The target is a SnoaL-like protein from Actinomycetes.

Target sequence: MNCLHRLMVSHHDHLADWLSEGKPGSFQAFLDAHDPDFSLVTVPGELLDLAALRSGLSRGGGSRPGLRIRISDMTHLIPGVCQFREQHEVDNRVVDMRIVTAVVRDGRVLGLQETARPVAED

Starting binder sequence: RRELRRRLSLRLRRLMRRRRRRHKEWVEIVENAVRDDGGNDPDEVRVVKEVIQKQFQRHEEYMRRLERRR

In silico complex, binder last:
Amino acid sequence: MNCLHRLMVSHHDHLADWLSEGKPGSFQAFLDAHDPDFSLVTVPGELLDLAALRSGLSRGGGSRPGLRIRISDMTHLIPGVCQFREQHEVDNRVVDMRIVTAVVRDGRVLGLQETARPVAED
Amino acid sequence: RRELRRRLSLRLRRLMRRRRRRHKEWVEIVENAVRDDGGNDPDEVRVVKEVIQKQFQRHEEYMRRLERRR
């Protein structure tokens, strides 16, 4: 239980460090935390594999100055599967909110479903 | 005016069908991976699938409302 929460927090911190500050080590750590068979359905409904995710993010280092990502309200459904709220903040202002279901296998992220949630909702 | 609304409605329906198709593909990939990981009983896999599908349904409703307001 705590391992899954720590993994999701660490995973999103690595992504936020890449996007906000362009830390190459963070991007590599983010990528390394995925199962080779990773799949993602994005907020717009695109299906991406790991290569597509890497390609889409590879030019994004430092593109979101001040970005932080906060994980909250995690529910554990079965071992290795959780749902949580993912909040994006820029300079301490909430700019996006998502509901995410994550599937973890062997300590790596195998699957993500990202869906939109209204920012005005607490 | 009616023709424009009809064309926008058809476009929205195509978008929603594409989103559903992509989501279904993702659910199948995840369901198979969870099952193959071993130790998960079929009822647990079914519950996960239901939660994932409900999350997507709520998202579709939200996106539909946003697109109608746009």

Every structure and effect described here comes from computer prediction, not measurement.

## Positions 40 and 51

The binder's loop residue N40 has no steady contact, while V51, in helix 3, rests on target L77. What does N40→W + V51→I do?

The pair is predicted to strengthen binding and becomes the running best. W40 lies against target V103, V104 and R105 and hydrogen-bonds to the P79 backbone, while I51 stays on L77. The ring probably helps by covering unused surface, though neither edit is tested alone.

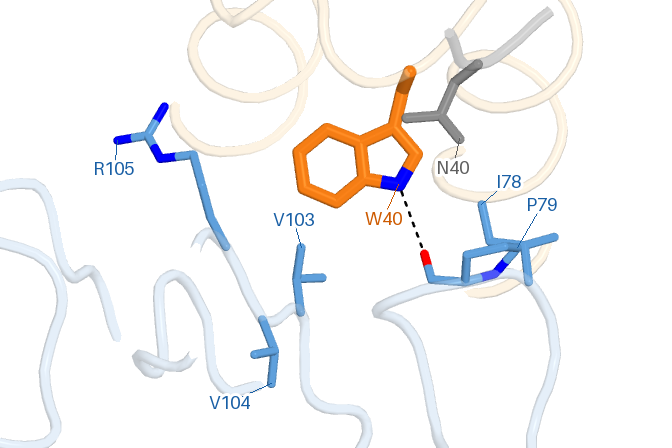
N40→W near target P79, V103 and R105, with the old side chain gray, the new one orange and target residues blue. Only one of the repeated predictions is pictured each time, with dashes for its possible hydrogen bonds; the text follows the consensus of the predictions, so the two can differ.

## Positions 22 and 23

In binder helix 2, R22 touches target G45 and H23 hydrogen-bonds to Q113. How does R22→H + H23→Y fare?

Predicted affinity is lower. H22 bonds to the target's G45 backbone and Y23 meets V41 and Q113, but the hydrogen bond to Q113 disappears, a possible cost.

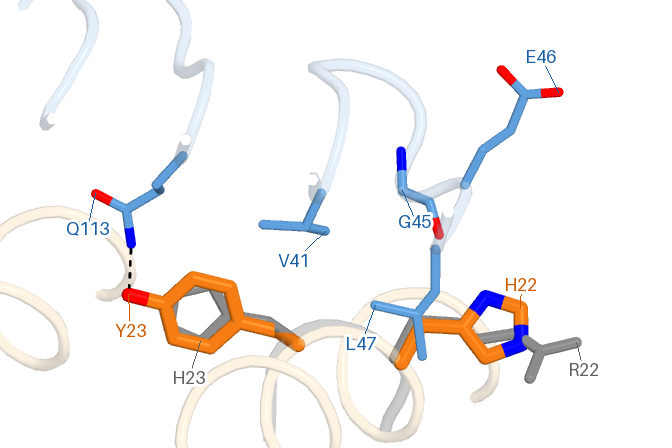
R22→H and H23→Y beside target V41, G45, L47 and Q113.

## Positions 19, 58 and 62

Binder R19 grazes target P44 and G45, R58 has no steady partner, and Y62 covers target A116 through P118. What follows from R19→Y + R58→F + Y62→R?

This mutant ranks far worse. Y19 gains target V41 and the E114 backbone, but R62 loses P118, and F58 finds no partner. Giving up a ring against proline while leaving a greasy side chain unused may outweigh the gain.

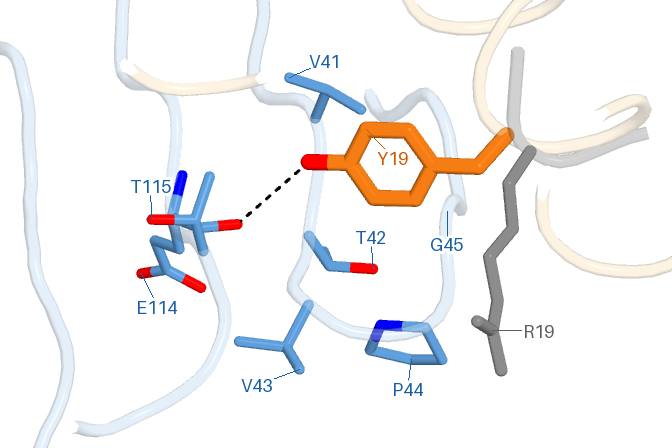
R19→Y among target V41, P44, G45 and E114.

## Positions 10 and 47

Binder L10 makes no steady contact, and V47 only brushes target I78. What about L10→P + V47→A?

These edits are expected to enhance affinity, and both join the running best. A47 settles on target I78, and binder Q55 regains a hydrogen bond to target Q83. The smaller side chain may let helix 3 sit closer. P10 has no steady contact, so any contribution from it is presumably indirect.

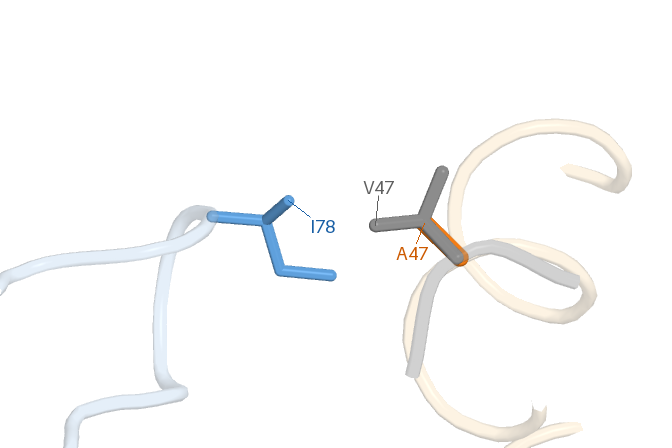
V47→A beside target I78.

## Positions 23, 48 and 55

Binder H23 touches target V41, V48 touches I78, and Q55 hydrogen-bonds to Q83 and T115. What happens with H23→W + V48→Y + Q55→N?

Predicted affinity falls sharply, and the binder cannot be placed reliably. The larger rings may crowd the interface, or the shorter N55 may miss its partners.

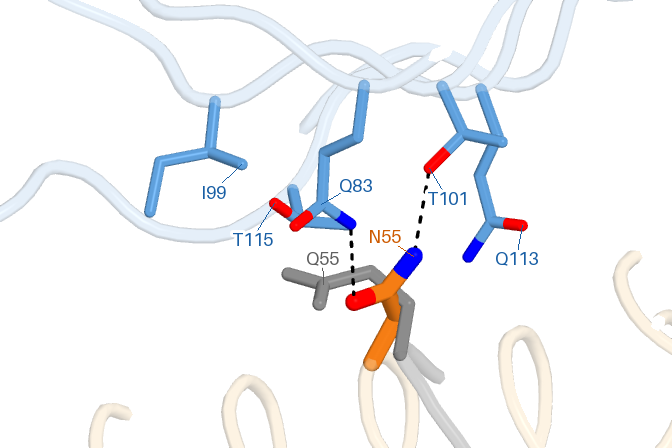
Q55→N with target Q83, Q113 and T115.

## Positions 19 and 37

Binder R19 lies on target P44 and G45, and D37 forms a salt bridge with R105. How does R19→L + D37→E compare?

It ranks much worse, with no dependable binding arrangement. E37 keeps its charge whereas L19 loses one, but there are no trustworthy contacts to explain the result.

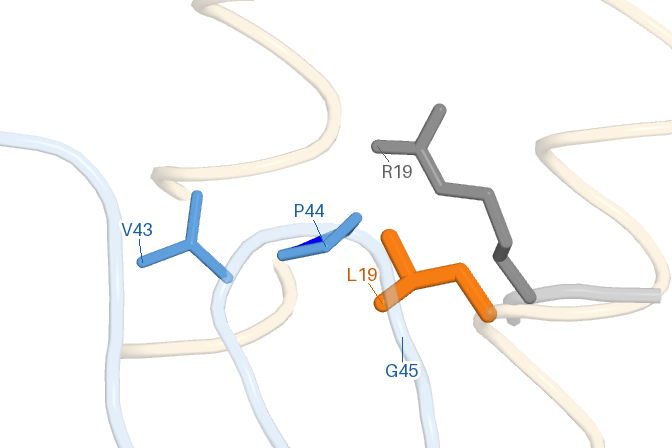
R19→L laid onto the earlier design's pose, near target V43, P44 and G45.

## Positions 51, 55 and 62

Binder I51 rests on target L77, Q55 bonds to Q83 and T115, and Y62 now skims A116 and R117. What comes of I51→Y + Q55→W + Y62→H?

The combination is predicted to weaken binding greatly. Y51 takes over the bond to target Q83, W55 keeps one to T115, and H62 touches P118. However, binder A47 leaves target I78, suggesting that the bulky rings displace helix 3.

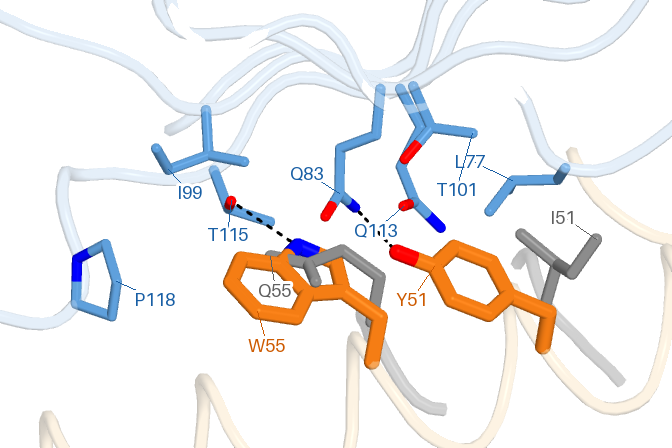
Q55→W and I51→Y against target L77, Q83, I99 and T115.

## Positions 34 and 47

Binder V34 lightly touches target V103 and L110, and A47 sits on I78. What is the effect of V34→Y + A47→W?

Predicted affinity is much lower. Y34 reaches target V103, L110 and the V104 backbone, and W47 stays on I78, yet binder R19, H23 and I29 lose contacts. The added bulk may shift helix 2.

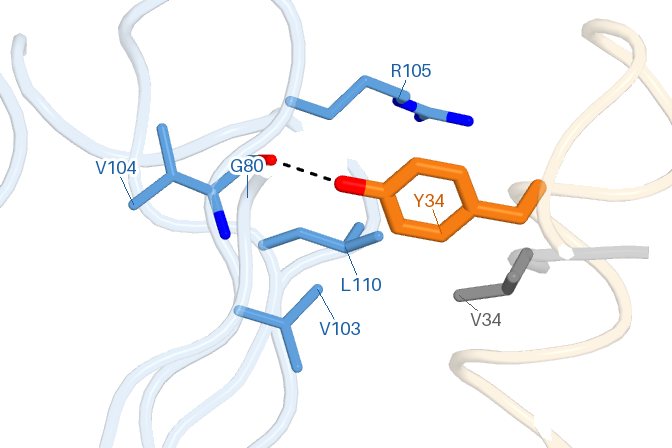
V34→Y near target V103, V104 and L110.

## Positions 37 and 55

Binder D37 pairs with target R105, and Q55 bonds to Q83 and T115. Where does D37→E + Q55→R rank?

It ranks worse than the running best. E37 preserves the salt bridge, while R55 keeps the bond to target T115 but loses the one to Q83. Glutamine, which both donates and accepts hydrogen bonds, may suit this site better.

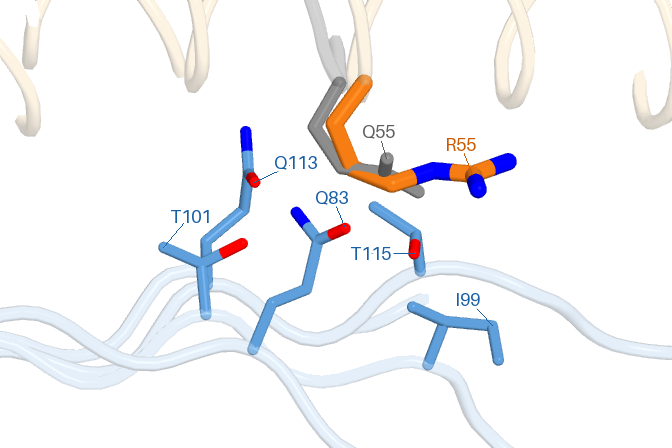
Q55→R among target Q83, I99, Q113 and T115.

## Positions 33, 52 and 62

Binder A33 touches target L110, the I52 backbone bonds to Q113, and Y62 skims A116 and R117. What does A33→T + I52→E + Y62→I bring?

It is expected to reduce affinity severely, and the binder's placement becomes uncertain. Burying a charge at 52 is one possible cause, though any of these edits could contribute.

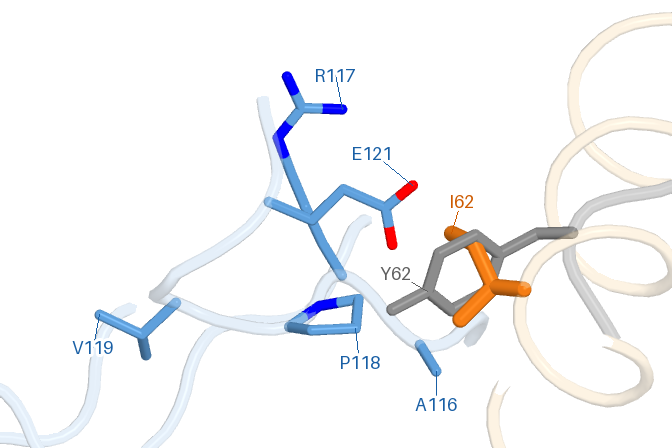
Y62→I near target A116 through V119.

## Positions 33 and 56

Binder A33 sits against target L110, and F56 hardly reaches Q113. How does A33→N + F56→Y turn out?

The mutant ranks far worse. N33 keeps target L110 and adds a backbone bond to R105, while Y56 stays peripheral. Binder H23 and I29 lose contacts, so a larger, polar residue at 33 may unsettle helix 2.

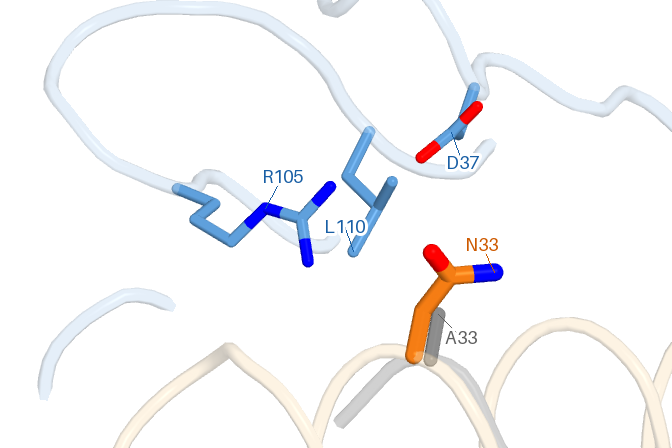
A33→N beside target R105 and L110.

## Positions 29 and 59

Binder I29 lies on target L47, and H59 hydrogen-bonds to the backbones of V43 and A116. What happens with I29→F + H59→Y?

Predicted affinity drops steeply. F29 trades target L47 for S39 and L110, and Y59 keeps V43 but loses A116. Histidine's compact ring may bridge those target loops better.

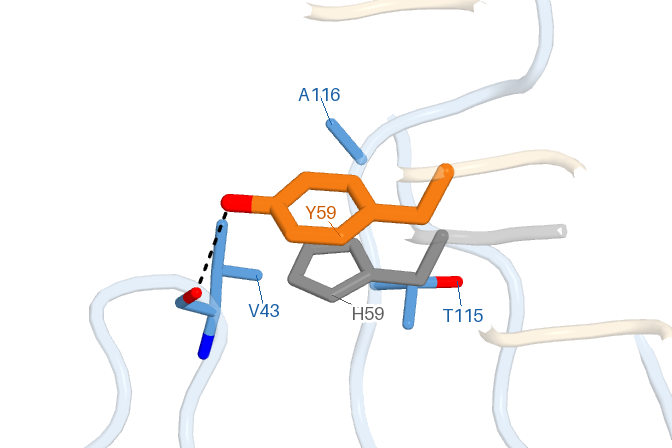
H59→Y with target V43, T115 and A116.

## Positions 44, 51 and 65

Binder E44 grazes target I78 and P79, I51 touches L77, and R65 has no steady partner. What about E44→D + I51→W + R65→Q?

These edits are predicted to weaken binding. D44 meets target I78, Q65 stays unengaged, and W51 spreads across L77, V81 through Q83, and T101. Binder A47 again leaves target I78, so the broad ring may prop helix 3 away.

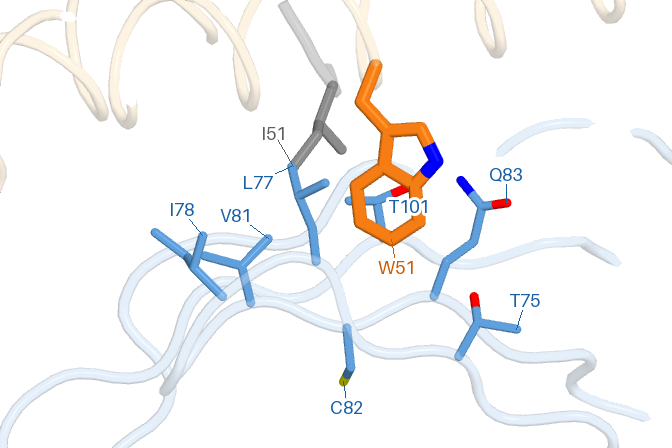
I51→W against target L77, V81, Q83 and T101.

## Positions 19 and 37 again

Binder R19 touches target P44 and G45, and D37 pairs with R105. What does R19→Y + D37→G do?

Predicted affinity is lower. Y19 reaches target V41, V43 and the E114 backbone, but G37 cannot form the salt bridge. That loss, or glycine's tendency to loosen helices, could be responsible.

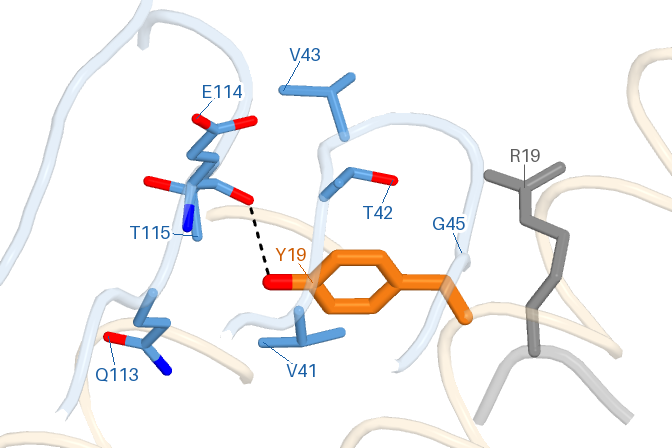
R19→Y near target V41, V43, G45 and E114.

## Positions 44 and 51

Binder E44 brushes target I78 and P79, and I51 rests on L77. How does E44→F + I51→A fare?

It ranks much worse. F44 covers target I78, V81 and V103, and A51 still touches L77, but binder W40 loses target P79 and R105. F44 may compete with W40 for space, and alanine may underfill its site.

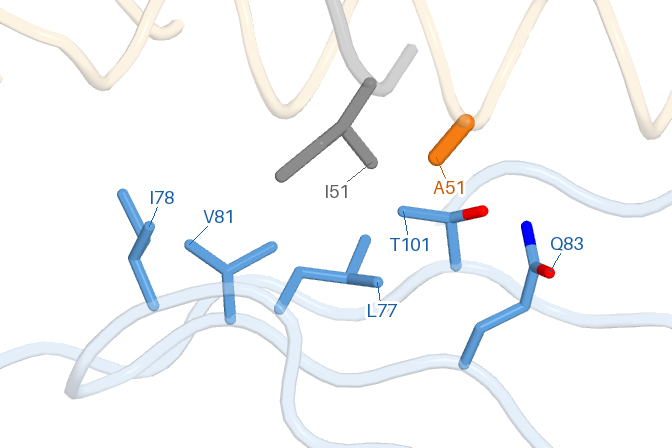
I51→A near target L77, V81 and Q83.

## Positions 30 and 62

Binder V30 lightly touches target S39, V103 and G111, and Y62 skims A116 and R117. What follows from V30→M + Y62→W?

Predicted affinity is essentially unchanged, so the running best stands. M30 fits against target V103, L110 and G111, and W62 against A116 and P118. Lost backbone hydrogen bonds from binder W26 and H59 may offset these gains.

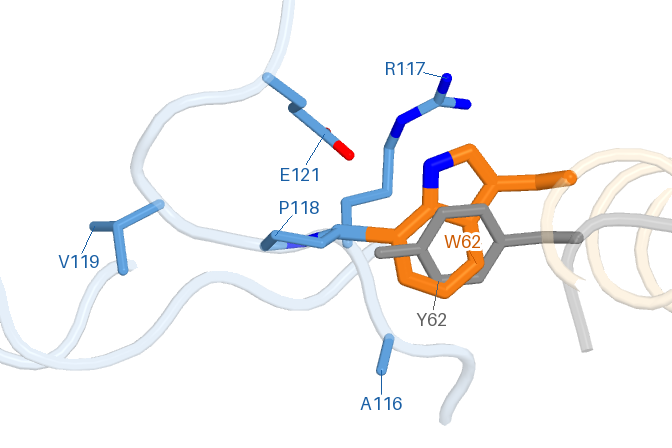
Y62→W beside target A116, R117 and P118.

## Positions 26, 29 and 52

Binder W26 spans target S39 through V41, L47, and G111 through Q113. Binder I29 touches target L47, and the I52 backbone bonds to Q113. What comes of W26→H + I29→R + I52→L?

The mutant is expected to enhance affinity and becomes the running best. H26 covers less surface but keeps a hydrogen bond to target S39. R29 lies along S39 and L47, and L52 adds packing against T101 and Q113. A smaller ring may let its neighbors fit better, though the edits' separate effects are unknown.

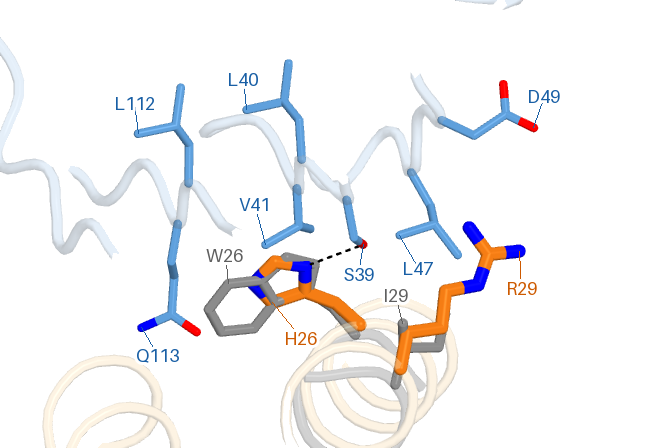
W26→H and I29→R near target S39, V41 and L47.

## What the target wants

The best design overall carries L10→P + W26→H + I29→R + N40→W + V47→A + V51→I + I52→L. It ranks far better than the start, with a confidently predicted interface.

Final binder sequence: RRELRRRLSPRLRRLMRRRRRRHKEHVERVENAVRDDGGWDPDEVRAVKEILQKQFQRHEEYMRRLERRR

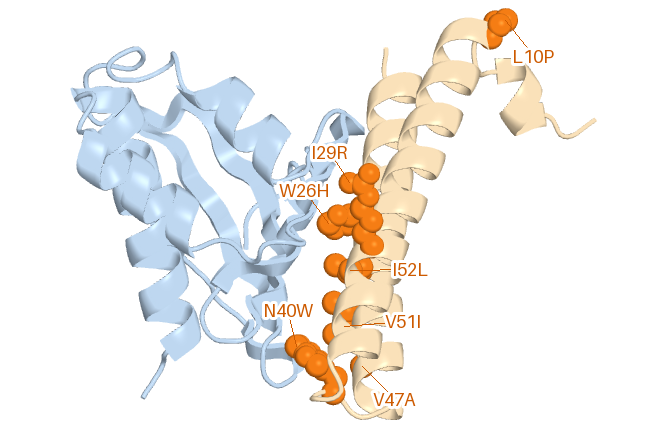
The final complex, with the target pale blue, the binder pale orange and side chains that differ from the start as orange spheres.

Because the edits come in groups, preferences at single positions remain inferences. Over the target's hydrophobic patch of L77, I78, V81, T101 and V103, the predictions favor a large aromatic at binder loop position 40, a small residue at 47, and medium aliphatic side chains at 51 and 52.

At polar sites, they favor hydrogen-bonding side chains of the right reach: binder H23 for target Q113, H26 for S39, Q55 for Q83 and T115, and H59 for the A116 backbone. They also favor binder R19 by target P44, R29 along L47, a small A33 against L110, an acid at 37 facing R105, and tyrosine or tryptophan at 62 near P118.

The predictions argue against large rings at binder positions 44, 47, 48 and 51, polar replacements at 33, a charge at 52, and replacing Q55. Extra contacts at one spot often come with losses elsewhere, so the fit of both helices appears to matter more than how much any one side chain touches.